# Mutating a nanobody against D-hexose-6-phosphate mutarotase

The surface covered by this nanobody was a patch of strands and adjoining loops, with exposed nonpolar side chains among polar ones. It belonged to D-hexose-6-phosphate mutarotase from a Betaproteobacteria bacterium, and the sequence used may be a single domain of that enzyme.

Target sequence: MNGLATIDFHGLPAIQIRAPDGACAIVTYHGAHIVSWIPAGGAEWIYLSEHSQFATAAPIRGGVPVVFPQFATYGPLPHHGILRTRVWRLVEGKVHNGRARVDFRSEDCDETRDVWPHGFGVELAVEVAGNHLEIAMQV

Starting nanobody: QVQLAESGGGLVQPGGSLRLSCSASGGTFDIFLMGWYRQAPGKQRELVASIVDPKEPITNYADSVKGRFTISRDNVEKRVYLEMNNLKPEDTAVYYCNAYSQSGQYWGQGTQVTVSS

The two are predicted to dock like this:
Amino acid sequence: MNGLATIDFHGLPAIQIRAPDGACAIVTYHGAHIVSWIPAGGAEWIYLSEHSQFATAAPIRGGVPVVFPQFATYGPLPHHGILRTRVWRLVEGKVHNGRARVDFRSEDCDETRDVWPHGFGVELAVEVAGNHLEIAMQV
Amino acid sequence: QVQLAESGGGLVQPGGSLRLSCSASGGTFDIFLMGWYRQAPGKQRELVASIVDPKEPITNYADSVKGRFTISRDNVEKRVYLEMNNLKPEDTAVYYCNAYSQSGQYWGQGTQVTVSS
């Protein structure tokens, strides 16, 4: 499990993933939100607002959020939906073939069905190596 | 709702050892991340050690405790442990158990560890 560590990021737990070549990303469990991306041999690529609240009930400003099931205010739900302010479960983390990868999952529960009365299972994979950051979402 | 209870704190001499235990109880829950934080007087709370999900545990340690502290987890008993060896006066703090599930973040009430001759 080289290259994976749970760290404290401004009071939120986050997973840091690091490929053998030094490429690195930080993803908060809160919202499965990518808050840092540094390519191998490079510098920080992600901007975060100085006004971001780092709390489990508030969205992180900047970085790469998960937007589901609603984009912006185009619907009856909160801005950008409901998943970016919820904690995601880490399903798996690994370093394989020179790449560092984590898989997250978020599922419906009583709380989500109170505001959006549908079942769902969303998986998010984040993978880094070299100058690559790869993000895959499956609904 | 999840409730966390710490035990095992106390007074110990420098170079000594302690084992902290934290048990989780409450309704249904899916805790995937547990850890230990500490707060010394006049300082901010800091992460000491963390452990994630049982398939292949991912552990992390503060640099100040690497090689001296070991975190472990018993998923059957819903417990997390912190084995603290070669304790130093700088380790004196209130130690808090922490847990995360999809329903939120949970904290214990803390247990005092005092390292003094």

Residues are numbered sequentially along each chain, not by an antibody scheme. All structures and changes in binding came from computation, not experiment. Each mutant was made from, and compared with, the best design so far.

## 1. Pro54→Ala

Pro54, in the binder's CDR2, had no steady contact with the target. Replacing it was predicted to stabilize the complex, and the mutation was kept. Ala54 only grazed target Leu90, Val91 and Glu92, but binder Lys55 gained a backbone-to-backbone hydrogen bond with Val91 and packed against Glu92. Removing proline's ring probably let the loop settle against this strand.

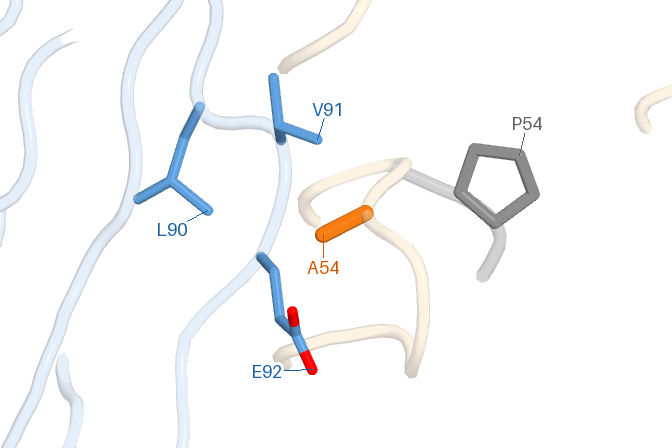
Pro54→Ala beside target Leu90, Val91 and Glu92, with the old side chain gray, the new one orange and target residues blue. Here and below, any dashes link polar atoms that lie close in one sampled model; the description keeps to bonds found in a majority of the models.

## 2. Leu33→Glu

Leu33 of CDR1 rested on target Pro13 and Tyr29. The predicted effect of glutamate was negative. It hydrogen-bonded to Tyr29 but left Pro13, and one bond may not have repaid the cost of partly burying a charge.

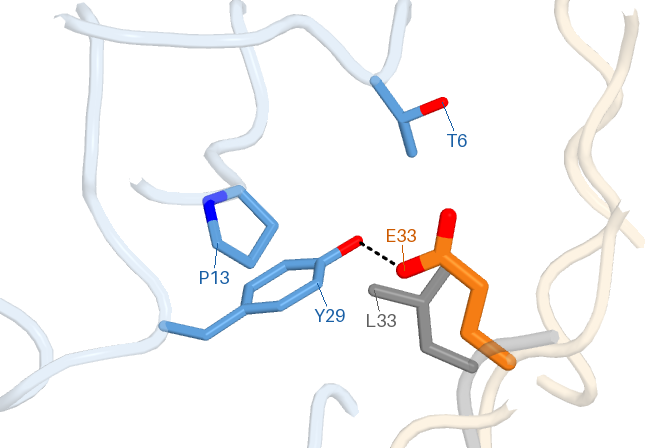
Leu33→Glu with target Thr6, Pro13 and Tyr29.

## 3. Ala54→Phe

Ala54 lay lightly against target Leu90, Val91 and Glu92. Phenylalanine here was predicted to be harmful. The ring packed against all three, but binder Lys55 lost its bond to Val91 and its contact with Glu92. The added bulk apparently displaced the neighboring backbone.

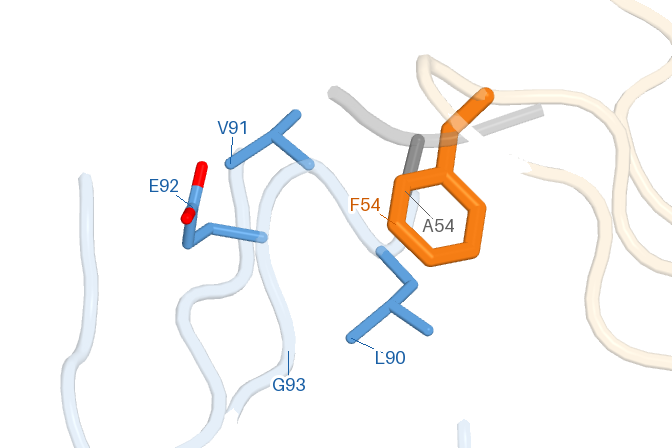
Ala54→Phe with target Leu90, Val91, Glu92 and Gly93.

## 4. Tyr100→Gln/Gln102→Phe

In CDR3, Tyr100 touched target Pro13 and Val87, while Gln102 hydrogen-bonded to the backbone of target Glu107. The pair was predicted to destabilize the complex greatly. Gln100 retained only Pro13, and Phe102 lay on Val87 without the hydrogen bond. Losing either the aromatic ring at 100 or the polar group at 102 could have been responsible.

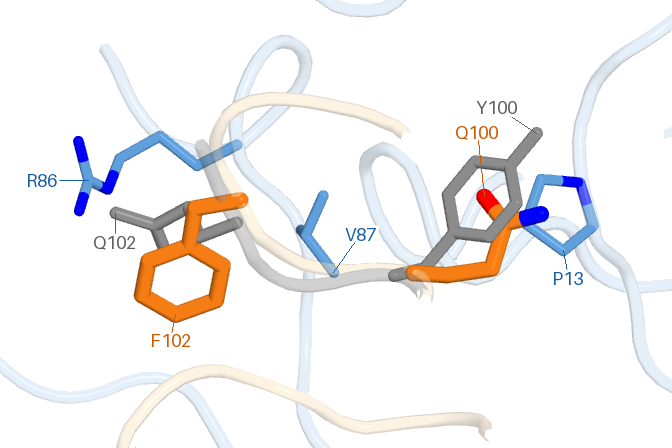
Tyr100→Gln/Gln102→Phe with target Pro13, Arg86 and Val87.

## 5. Ser50→Asn/Gln102→Glu

Ser50 of CDR2 scarcely reached target Thr6, and Gln102 was bonded to the target's Glu107 backbone. The predicted effect was strongly positive, and both mutations were carried forward. Asn50 hydrogen-bonded to the backbone of Thr6. Glu102 packed against target Arg86 and Val87, forming a salt bridge with the former and a hydrogen bond to the latter's backbone. Both residues plausibly helped anchor the binder, though neither mutation was tested alone.

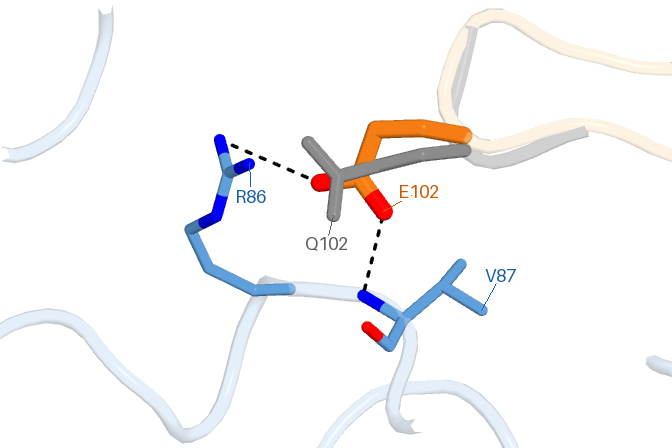
Gln102→Glu with target Arg86 and Val87.

## 6. Tyr100→Arg/Glu102→Tyr

Tyr100 now touched target Pro13, and Glu102 held target Arg86 and Val87. This mutant was predicted to be very harmful. Arg100 gained a salt bridge with target Asp8 and a bond to the Gly11 backbone, but Tyr102 kept only the Val87 packing. Binder Asn50 and Lys55 also lost their hydrogen bonds to the target backbone, so the new interactions seem to have cost better ones.

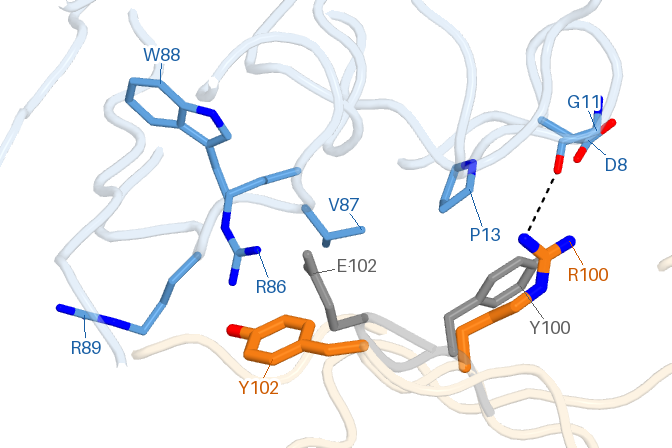
Tyr100→Arg/Glu102→Tyr with target Asp8, Gly11, Pro13, Arg86 and Val87.

## 7. Val52→Trp/Tyr100→Val

Val52 of CDR2 sat against target Tyr29, and Tyr100 against target Pro13. Together, the mutations had a large negative predicted effect. No reliable binding arrangement emerged, so crowding at 52 and lost surface at 100 remained only guesses.

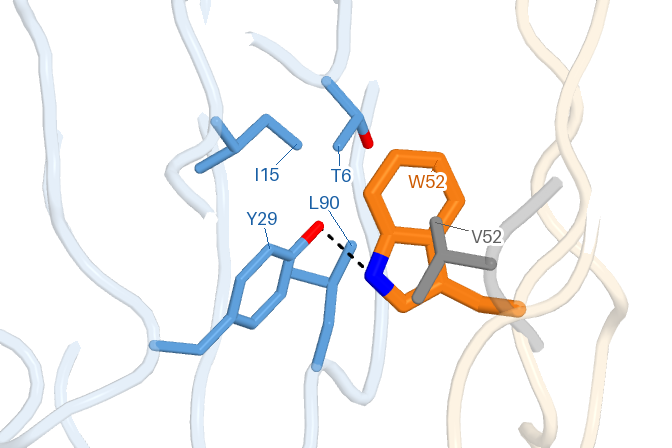
Val52→Trp with target Thr6, Ile15, Tyr29 and Leu90.

## 8. Tyr100→Trp

Tyr100 was still in contact with target Pro13. Tryptophan was predicted to be helpful, and this mutant became the best design so far. Trp100 kept Pro13 and also reached target Leu12 and His30. Its broader ring system probably covered these loops more fully.

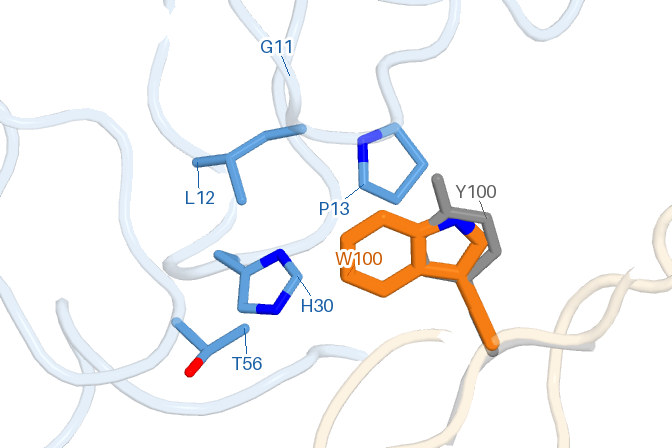
Tyr100→Trp with target Leu12, Pro13 and His30.

## 9. Glu102→Lys

Glu102 formed a salt bridge with target Arg86 and a hydrogen bond to the Val87 backbone. Reversing its charge was predicted to be harmless, though no improvement, and glutamate stayed. Lys102 still packed against Val87 but brought a like charge near Arg86. The salt bridge was therefore probably worth less than it looked, and the large gain in mutant 5 cannot simply be credited to it.

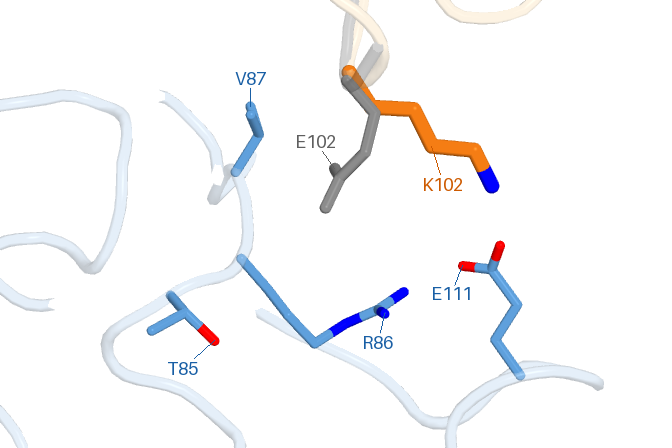
Glu102→Lys with target Arg86, Val87 and Glu111.

## 10. Ile58→Tyr

Ile58 of CDR2 nestled among target Leu4, Ile15 and Leu90. Substituting tyrosine was predicted to destabilize the complex severely. Tyr58 kept Leu90 and bonded to the backbone of target Gly93, but left Leu4 and Ile15. Binder Lys55 lost its hold on target Val91 and Glu92, including a salt bridge. The ring was probably too long for this hydrophobic cluster.

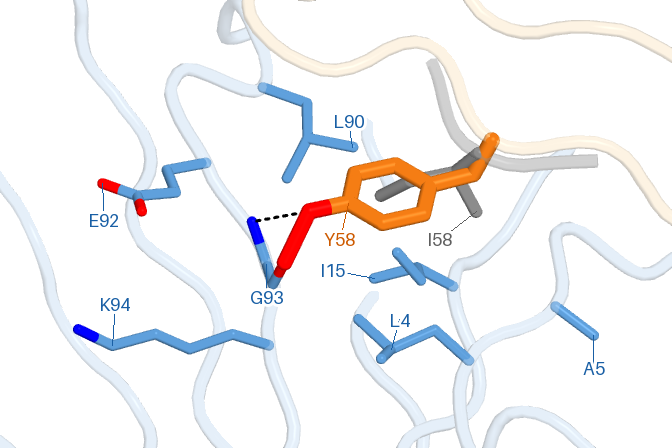
Ile58→Tyr with target Leu4, Ile15, Leu90 and Gly93.

## 11. Leu33→Met

By now Leu33 lay against target Thr6 and Pro13. With methionine, the predicted effect was strongly negative. Met33 touched the same residues, so its own contacts did not explain the result. Elsewhere, binder Asn50 lost its bond to the Thr6 backbone and Ile58 left target Ile15, suggesting an indirect cost.

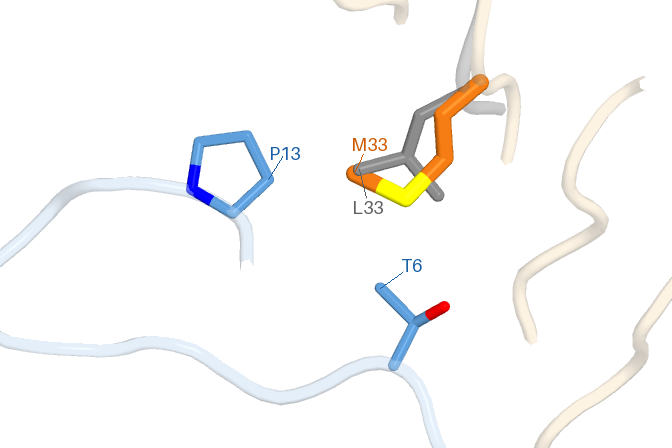
Leu33→Met with target Thr6 and Pro13.

## 12. Leu33→Gly

This mutation removed the side chain that touched target Thr6 and Pro13. It was predicted to be harmless, but offered no gain and was not kept. Gly33 made no steady contact, and the binder shifted: its Phe32 moved from target Pro13 and Tyr29 to Trp88 and Arg89, and its Tyr37 hydrogen-bonded to target Asp8. These new contacts may have compensated.

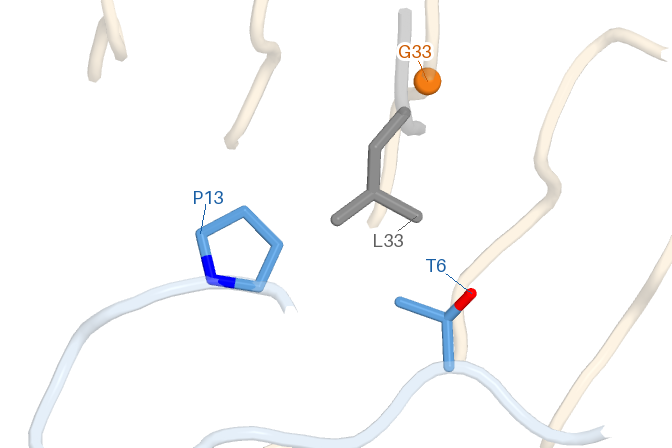
Leu33→Gly with target Thr6 and Pro13.

## 13. Leu33→Met/Val52→Leu

Leu33 contacted target Thr6 and Pro13, while Val52 contacted Thr6 and Tyr29. The combination was predicted to be harmful, though less so than Leu33→Met alone. Met33 traded Pro13 for Tyr29, and Leu52 moved to target Leu90. Binder Asn50 again lacked its bond to the Thr6 backbone, which the repacking perhaps only partly offset.

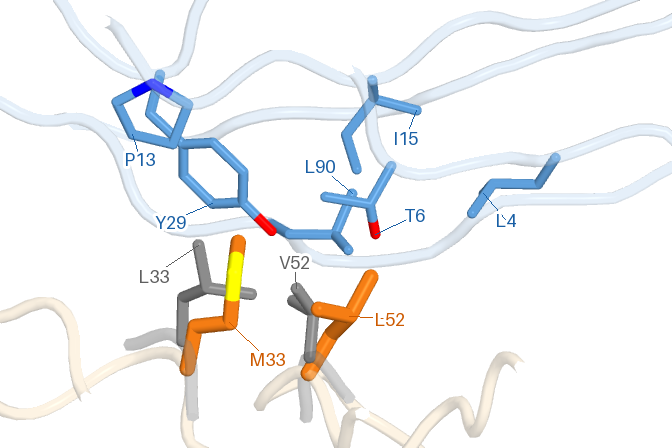
Leu33→Met/Val52→Leu with target Thr6, Pro13, Tyr29 and Leu90.

## 14. Leu33→Phe/Ile58→Asp

Leu33 rested on target Thr6 and Pro13, and Ile58 on target Leu4, Ile15 and Leu90. Changing both was predicted to destabilize the complex greatly. The binder could not be placed with confidence. A carboxylate among three hydrophobic side chains was a likely cause, but the two mutations were not separated.

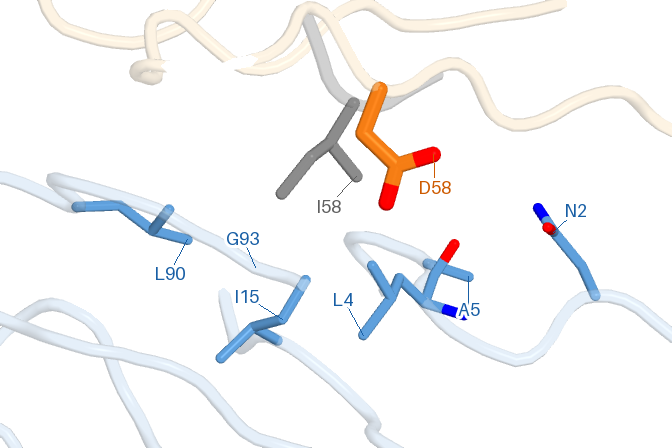
Ile58→Asp, laid onto the earlier design's pose, with target Leu4, Ile15 and Leu90.

## 15. Ala54→Gly

Ala54 had come to pack against target Leu90. The predicted effect of removing its methyl group was neutral, and alanine was retained. Gly54 just brushed target Leu90 and Val91. Taken with proline and phenylalanine, this suggested that the position mattered more for accommodating the loop than for its own contacts.

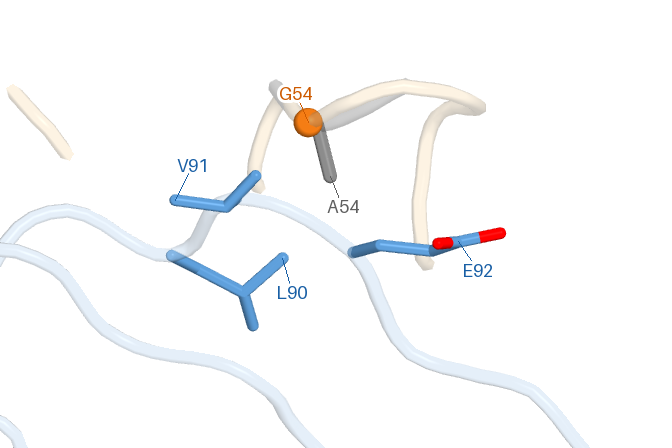
Ala54→Gly with target Leu90, Val91 and Glu92.

## 16. Leu33→Tyr/Gly104→Arg

Leu33 touched target Thr6 and Pro13, while Gly104 of CDR3 hardly met target Thr56. The pair was predicted neither to stabilize nor to destabilize the complex, and was not kept. Tyr33 preserved leucine's contacts, and Arg104 remained peripheral. New hydrogen bonds from the CDR3 backbone to target His30 and Thr56 may have balanced binder Ile58's loss of target Ile15.

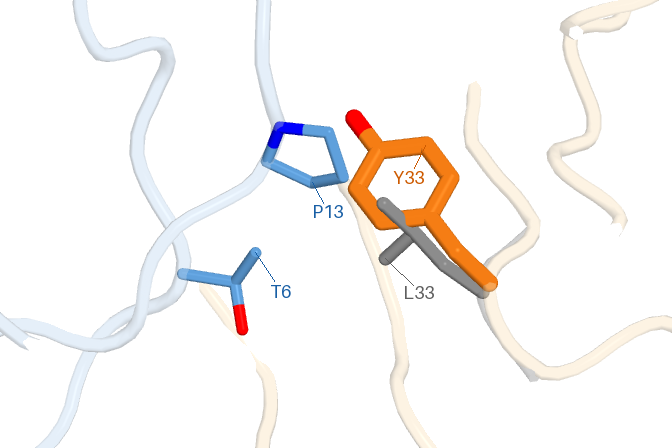
Leu33→Tyr with target Thr6 and Pro13.

## What the predictions favor

The best design overall was mutant 8, carrying Ser50→Asn/Pro54→Ala/Tyr100→Trp/Gln102→Glu. It was predicted to bind far better than the starting nanobody, with a confidently modelled interface.

Final nanobody: QVQLAESGGGLVQPGGSLRLSCSASGGTFDIFLMGWYRQAPGKQRELVANIVDAKEPITNYADSVKGRFTISRDNVEKRVYLEMNNLKPEDTAVYYCNAWSESGQYWGQGTQVTVSS

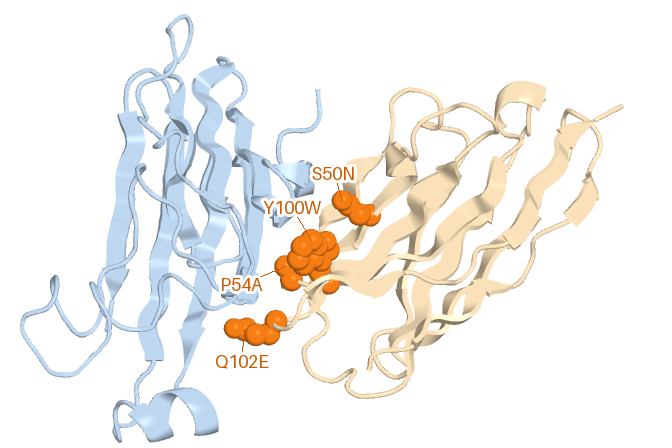
The final complex, with the target pale blue, the binder pale orange and the side chains that differ from the start as orange spheres.

The predictions favored compact hydrophobic packing from binder Ile58 against target Leu4, Ile15 and Leu90, and a broad aromatic residue at binder position 100, preferably tryptophan, over target Leu12, Pro13 and His30. Between these patches, binder Phe32, Leu33 and Val52 together covered target Thr6, Pro13, Tyr29 and Val87.

Hydrogen bonds to the target backbone also appeared important. Binder Asn50 and framework Asn60 bonded to target Thr6, and binder Lys55 to target Val91, apparently helped by a small residue at 54. Binder position 102, beside target Arg86 and Val87, accepted a long, flexible side chain of either charge.

The predictions argued against aromatic bulk at binder positions 54 and 58, and against glutamate or methionine at 33. With less certainty, since they came in pairs, they also disfavored aspartate at 58, tryptophan at 52, nonaromatic residues at 100 and rings at 102. Above all, they disfavored new contacts gained at the expense of the backbone bonds to target Thr6 and Val91.